Substitutions in an antibody Fv directed at HspR

Target, the putative chaperone locus transcriptional regulator HspR from Actinomycetes: MSPSDVDPAQGVYGISVAADLVGMDPQSLRAYERRGLLDPARTGGGTRRYSSDDLARLQRIGHLLAAGLNLAGIARVLELETENARLRAALELTQAADVKPPPRPDRPRATD

Starting Fv: VH: QITLKESGPTLVKPTQTLTLTCTFSGFSLTPPNLMISWIRQPPGKALEWLASILGNGAELYNPSLKSRLTVTKDTSKNQVVLTMTNMDPVDTATYYCARSEDGDFDYWGQGTLVTVSS VL: DIQMTQSPSSLSTSVGDRVTITCRASQDIDNELAWYQQKPGKAPKLLIYDATSLQSGVASRFSGSGSGTDFTFTISSLQPEDVATYFCQQYDSKPWTFGQGTKLEIK

A model of the two together, with the target as the first chain:
């Protein structure tokens, strides 16, 4: 059994298959895209191709809907999750490239 | 050269279970979105999609027939098998297997006519 | 289910003529539409996918246009070998459904 080598960011699934895999209907996927919640790749002919990352994002949208968020709240959560991931990645690169001890905290100065 | 070929019985009696095998060559059913689908065509009528199975193992079924259909695969043998229970004379049709990445079918088998009669 | 309605149901025309066949979906399917050619006793052959894209190995006289609910298939100059039934298929939503076909004959 060979493991899948498909790049998780590569768009491979058409809309009807993607919708089925995440338990949604295709109109919802298009609606989420129009609201900026999802940005699938397109073929040269304009046909949407969903990646594994897109499916995970759709599943996340579904979980947030089930938790009672409306689409505006979901947009905000997804935005914050994206920024959190960016900041974590930047932090890891800084730590891997430049390992030095944190500065010692300043002692409070006695004022005279 | 991509080929697909349907095999199985050409005559079944009402209530019997139909089992058809699609044997394909020239590709492997391993990309996660690649699928083998079963489509039938009653004489003189439109094609009807029945079921699909994907490289990732997902199974898609026509909701109107789902209770009667099972699709399975054996990737090592390059085979996909369709089982359809409780056959009826209205199920008389040419049955095709076909390949797809998205739901449009770029390669088809030659088809096999299955007649359901007493 | 999405119903696909083709027009006309049959067409008889002359070699060299322009042929136009329409397909209407009962709801918006964006561009998820294919056109097939089927000759008697043979499996369908994919001609056009994604409404407008020509399948590899298919003659350039075949073309498709449209989006949403209204789609058009065109043969720019009919050839004798184009005698066949042509039909559309949507793959936007399960179940994937096919038009009833347009039978094309030469006068």
């Amino acid at each position: 059994m060979s493991p899948s080598d498909v790049d998780p960011a590569q768009g491979v699934y058409g809309i009807s298959v993607a919708a089925d895999l995440v338990g949604m209907d295709p109109q919802s996927l298009r609606a989420y895209e129009r609201r900026g919640l999802l940005d699938p790749a397109r073929t040269g002919g304009g046909t949407r191709r969903y990646s594994s990352d897109d499916l995970a994002r759709l599943q996340r949208i579904g979980h947030l809907l089930a938790a009672g968020l409306n689409l505006a709240g979901i947009a905000r959560v997804l935005e914050l999750e994206t920024e959190n991931a960016r900041l974590r990645a930047a932090l890891e690169l800084t730590q891997a490239a430049d390992v030095k001890p944190p500065p010692r905290p300043d002692r409070p100065r006695a004022t005279d | 050269q991509i080929t697909l070929k349907e095999s199985g019985p050409t005559l079944v009696k009402p209530t019997q279970t139909l089992t058809l095998t699609c044997t394909f060559s020239g590709f492997s059913l391993t990309p996660p979105n690649l699928m083998i689908s079963w489509i039938r065509q009653p004489p003189g009528k439109a094609l009807e999609w029945l079921a699909s199975i994907l490289g990732n193992g997902a199974e898609l079924y026509n909701p109107s027939l789902k209770s009667r259909l099972t699709v399975t695969k054996d990737t090592s043998k390059n085979q996909v098998v369709l089982t359809m229970t409780n056959m009826d004379p209205v199920d008389t049709a040419t049955y095709y297997c076909a390949r797809s990445e998205d739901g449009d079918f770029d390669y088809w088998g030659q088809g096999t006519l299955v007649t359901v009669s007493s | 289910d999405i119903q696909m309605t083709q027009s006309p149901s049959s067409l008889s025309t002359s070699v060299g003529d322009r042929v136009t066949i329409t397909c209407r979906a009962s709801q918006d399917i964006d561009n998820e539409l294919a056109w097939y050619q089927q000759k008697p006793g043979k499996a369908p052959k994919l001609l056009i996918y994604d409404a407008t894209s020509l399948q590899s190995g298919v003659a350039s006289r075949f073309s498709g246009s449209g989006s949403g609910t209204d789609f058009t298939f065109t043969i720019s100059s009919l050839q004798p070998e184009d005698v066949a039934t042509y039909f559309c298929q949507q793959y936007d939503s399960k179940p994937w459904t096919f038009g009833q076909g347009t039978k094309l004959e030469i006068k």

The site comprised helical residues (I15–V17, D20, L21, P26, Q27, R30), strand residues (R42, T43, T47–R49) and loop residues (S4, V6, V12–G14, G45). Target residues carry no prefix, while H: and L: mark the binder's heavy and light chains, each numbered sequentially. All structures were computed, so every effect on binding is a prediction rather than a measurement. The baseline was the best design at each point.

1. H:N33L + L:D92F sharply reduced predicted binding. In the starting design, H:N33 in CDR-H1 hydrogen-bonded to the V12 backbone and lay against V12 and Y13, while L:D92 in CDR-L3 formed a salt bridge with R30. Neither hydrophobic replacement could supply those polar bonds, but the variant could not be placed reliably, leaving its contacts unknown.

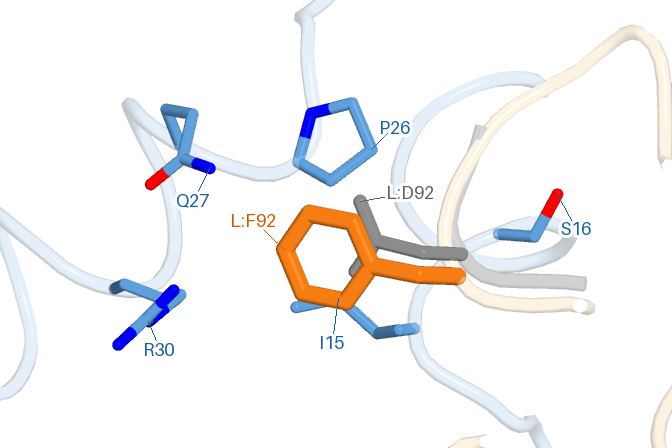
L:D92F near P26, Q27 and R30, with the old side chain in gray, the new one in orange and target residues in blue. Only one of the repeated predictions is pictured each time, with dashes for its possible hydrogen bonds; a bond that most other predictions lack is treated as absent in the text.

2. With H:G57D + H:D102T, the binder was predicted to bind more strongly and became the baseline. In CDR-H3, threonine exchanged the aspartate's R49 salt bridge and G14 backbone hydrogen bond for packing against both residues. H:57 made no lasting contact in either form, suggesting that threonine mattered more, although neither substitution was tested alone.

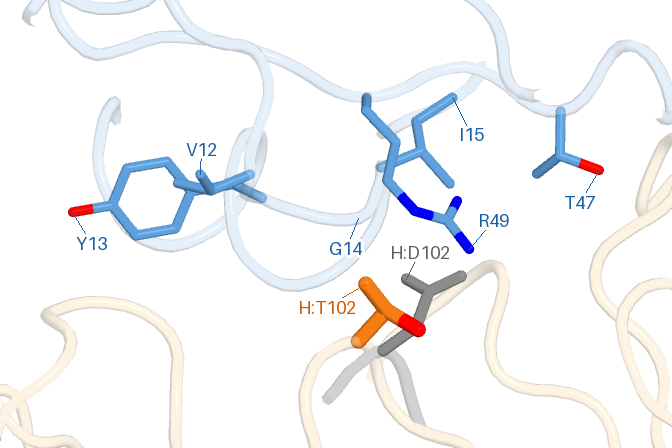
H:D102T with G14, I15 and R49.

3. For L:D30G + L:W96L, modelled affinity fell far below the baseline. Glycine in CDR-L1 lost the R48 salt bridge and most of the contact with R30. In CDR-L3, tryptophan had hydrogen-bonded to S16 and covered S16 and V17, whereas the smaller leucine only grazed S16. Either loss could have been responsible.

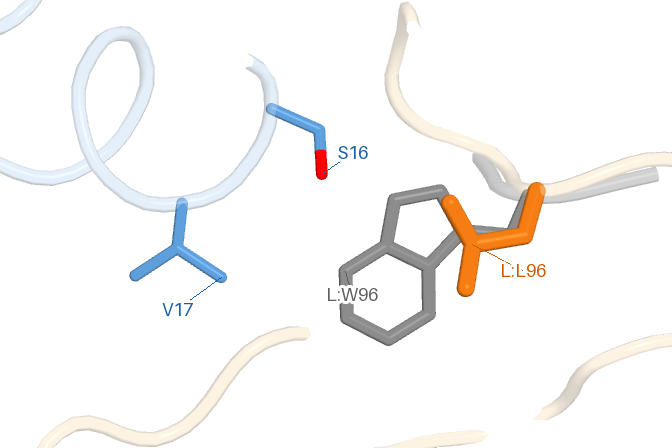
L:W96L beside S16 and V17.

4. Carrying H:M35I + H:N56W, the binder was expected to attach much less firmly. H:35 remained in marginal contact with V17. H:N56 in CDR-H2 had hydrogen-bonded to Y13, and the bulky tryptophan rested on target P3 instead, probably a poor exchange.

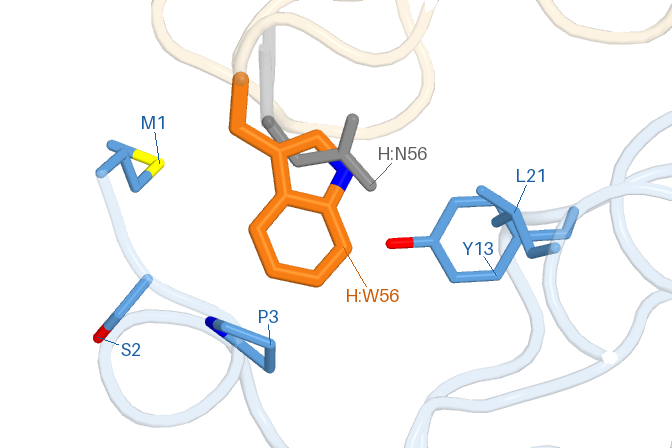
H:N56W with P3, Y13 and L21.

5. H:D104Y + L:N31K yielded a tighter predicted binder, and both were carried forward. L:N31 had only brushed G45–T47, while the longer lysine hydrogen-bonded to the G45 backbone. H:Y104 lightly touched R49, where aspartate had made no lasting contact, and L:E32 gained packing against T47. These contributions could not be separated.

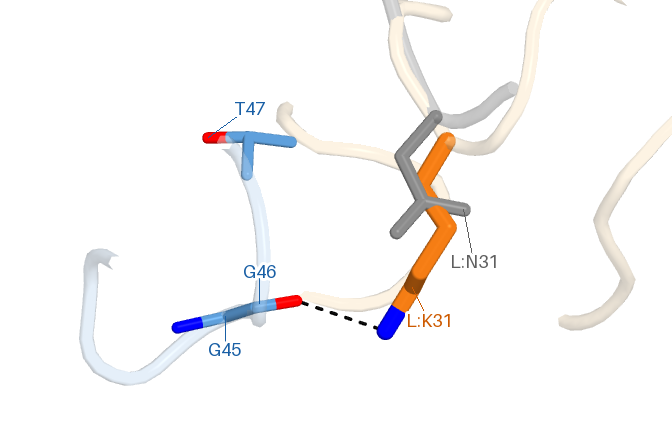
L:N31K alongside G45, G46 and T47.

6. The computed effect of L:K94R + L:W96H was a large drop in binding. Arginine preserved the packing and salt bridge with D20. Histidine kept the S16 hydrogen bond but lost the packing against S16 and V17, suggesting that tryptophan's broad ring mattered beyond its hydrogen bond. Elsewhere, H:M35 gained packing with V17 and L:E32 lost it with T47.

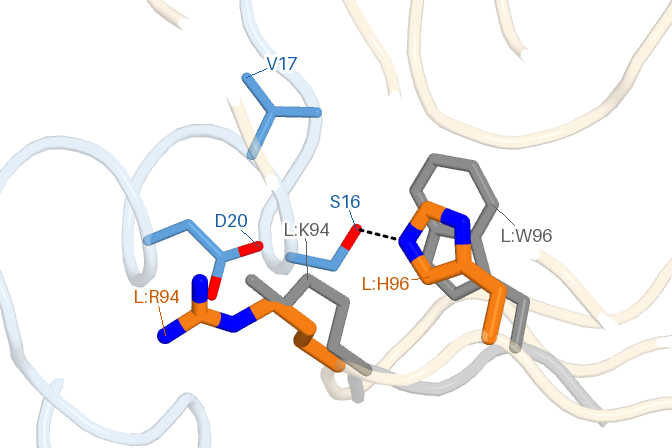
L:K94R + L:W96H with S16, V17 and D20.

7. The L:D50N + L:Y91L variant was predicted to bind far more weakly than the baseline. L:D50 in CDR-L2 had hydrogen-bonded to T43 and T47; asparagine stayed against T47 but bonded to the G45 backbone. L:91 kept its main-chain bond to S16. The contacts of H:T102 with G14, L:K31 with G45 and L:E32 with T47 disappeared, and new ones from L:S53 to G45 and L:D92 to P26 apparently did not compensate.

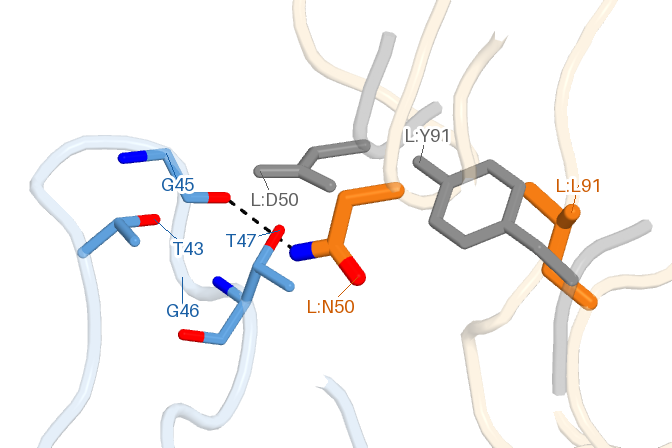
L:D50N + L:Y91L, shown with T43, G45 and T47.

8. With H:L54V + L:D30I, computed affinity decreased greatly. The shorter valine lost faint contacts with Y13 and V17. Isoleucine lay against R30 but could not pair with R48, again suggesting a need for negative charge at L:30. H:M35 also settled against V17, and L:E32 lost its T47 packing.

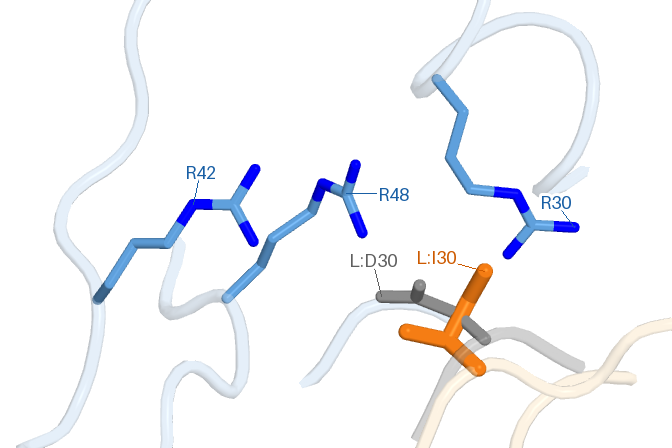
L:D30I among R30, R42 and R48.

9. Bearing L:D30S + L:D50P, the binder was modelled as attaching far less firmly. Serine only skimmed R30 and R48, forming no salt bridge. Proline retained packing with T47 but lost the hydrogen bonds to T43 and T47, and L:K31 lost its G45 bond. Removing two carboxylates probably suited this arginine-rich surface poorly.

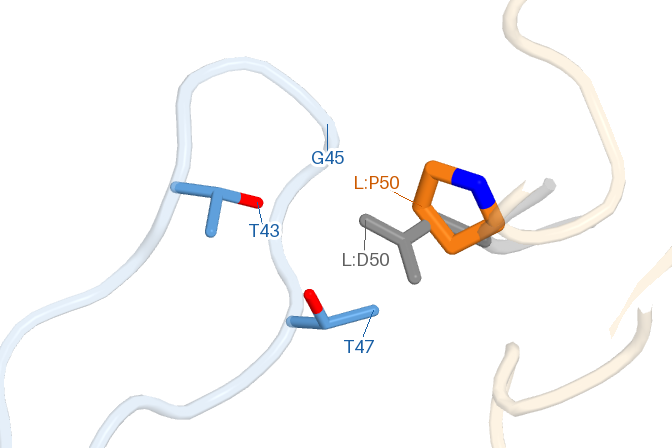
L:D50P with T43, G45 and T47.

10. H:N33L + H:L60H produced a much looser predicted binder. In the baseline, H:N33 bonded to the V12 backbone and H:L60 in CDR-H2 rested against D20. No dependable arrangement of the new complex emerged. Variant 1 had behaved likewise, making the shared H:N33L the likely cause, though it was never isolated.

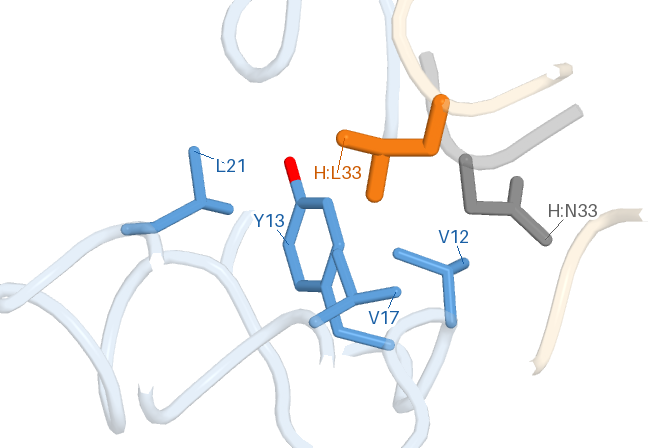
H:N33L with V12, Y13, V17 and L21.

11. H:N33G + L:S93D lowered predicted binding. Glycine gave up the V12 backbone bond and kept only slight contact with V12 and Y13. L:D93 packed against P26, which serine had merely grazed, while H:L54 gained packing with Y13 and L:D50 with G45. These additions seemingly did not make up for the asparagine.

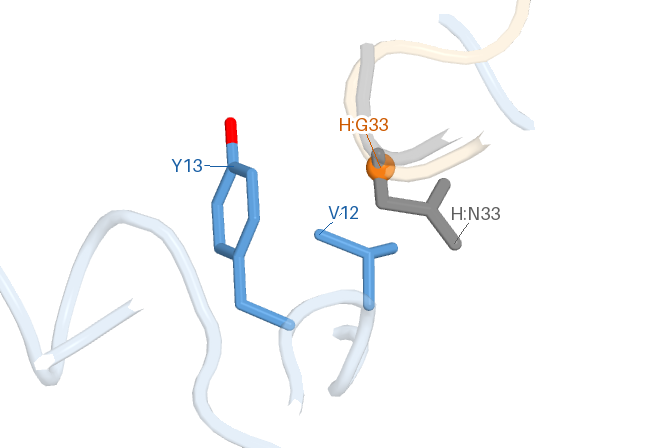
H:N33G beside V12 and Y13.

12. The L:D92Q + L:K94L variant was predicted to bind more strongly and became the baseline. Both CDR-L3 positions lost salt bridges: glutamine left R30 to pack against I15, and leucine kept only the packing with D20. L:D28 formed a new salt bridge with R30, which may have allowed L:92 to add packing at little cost.

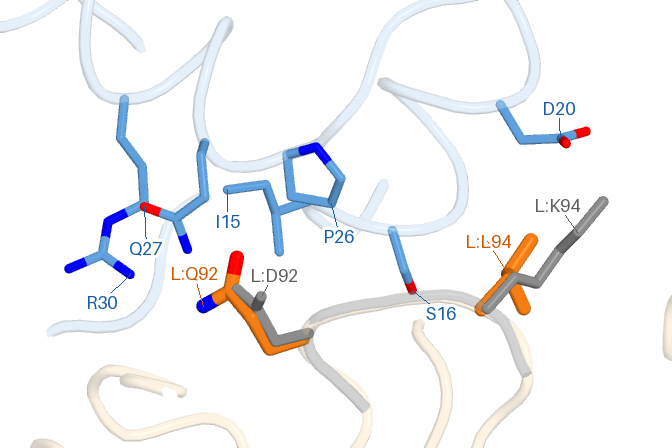
L:D92Q + L:K94L with I15, D20 and R30.

13. For H:Y104D + L:K31N, modelled affinity roughly matched the baseline, which was retained. Reversing variant 5 removed the faint R49 contact and the G45 bond, but L:N31 now hydrogen-bonded to T47 and packed against it. That alternative may explain why the earlier advantage was not evident in this background.

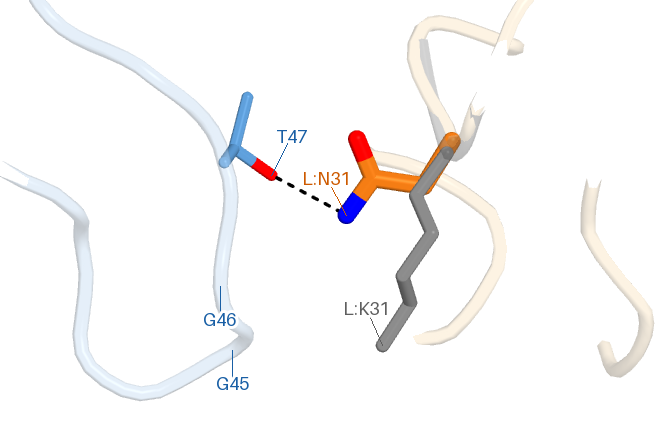
L:K31N alongside G45, G46 and T47.

14. Carrying H:L60Y + H:T102D, the binder was expected to hold the target much less firmly. Tyrosine added V17 packing to the D20 contact, and aspartate restored its R49 salt bridge in place of threonine's packing with G14 and R49. However, H:N56 lost its Y13 bond and L:D50 lost a salt bridge with R49. The larger ring may have disturbed CDR-H2, or the aspartates may have competed for R49.

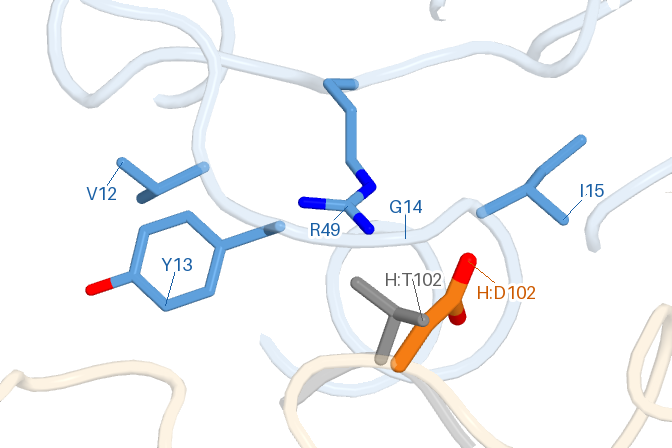
H:T102D with Y13, G14 and R49.

15. H:T30K + L:S93D gave a binder predicted to be about equivalent to the baseline, and neither substitution was kept. Lysine lost a marginal contact with S4, and L:D93 again packed against P26 without evident benefit. This pointed to H:N33G as the likelier source of the loss in variant 11.

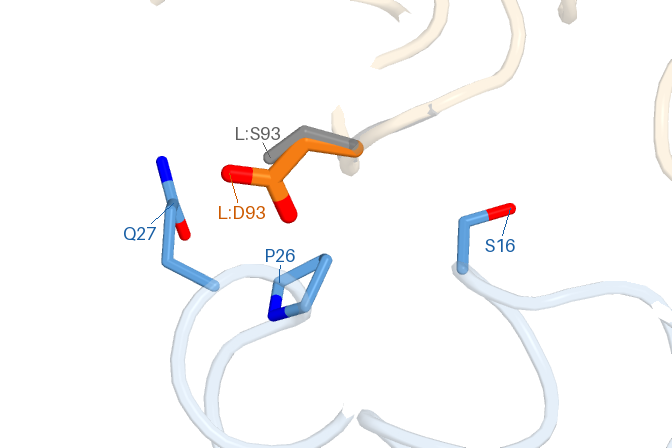
L:S93D with S16, P26 and Q27.

The best design was variant 12, carrying H:G57D + H:D102T + H:D104Y + L:N31K + L:D92Q + L:K94L. Its interface was modelled with confidence, and its predicted binding was far stronger than that of the starting Fv.

Final Fv: VH: QITLKESGPTLVKPTQTLTLTCTFSGFSLTPPNLMISWIRQPPGKALEWLASILGNDAELYNPSLKSRLTVTKDTSKNQVVLTMTNMDPVDTATYYCARSETGYFDYWGQGTLVTVSS VL: DIQMTQSPSSLSTSVGDRVTITCRASQDIDKELAWYQQKPGKAPKLLIYDATSLQSGVASRFSGSGSGTDFTFTISSLQPEDVATYFCQQYQSLPWTFGQGTKLEIK

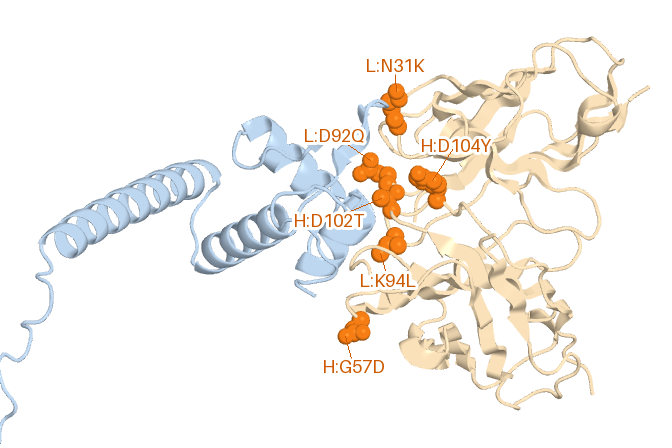
The whole final complex, with the target in pale blue, the binder in pale orange and side chains differing from the start as orange spheres.

Although all evidence came from paired substitutions, the predictions favored asparagines at H:33 and H:56 to bond with the V12 backbone and Y13, and tryptophan at L:96 to cover S16 and V17. They also favored aspartates at L:30, facing R48, and L:50, facing T47 and R49. Uncharged packing residues were preferred at H:102, L:92 and L:94, with L:D50 and L:D28 pairing with the nearby arginines, while L:31 accepted lysine or asparagine. The changes to avoid on this evidence were neutralizing L:30 or L:50, shrinking L:W96, replacing either asparagine with a nonpolar or bulky residue and, less certainly, putting a ring in place of H:L60.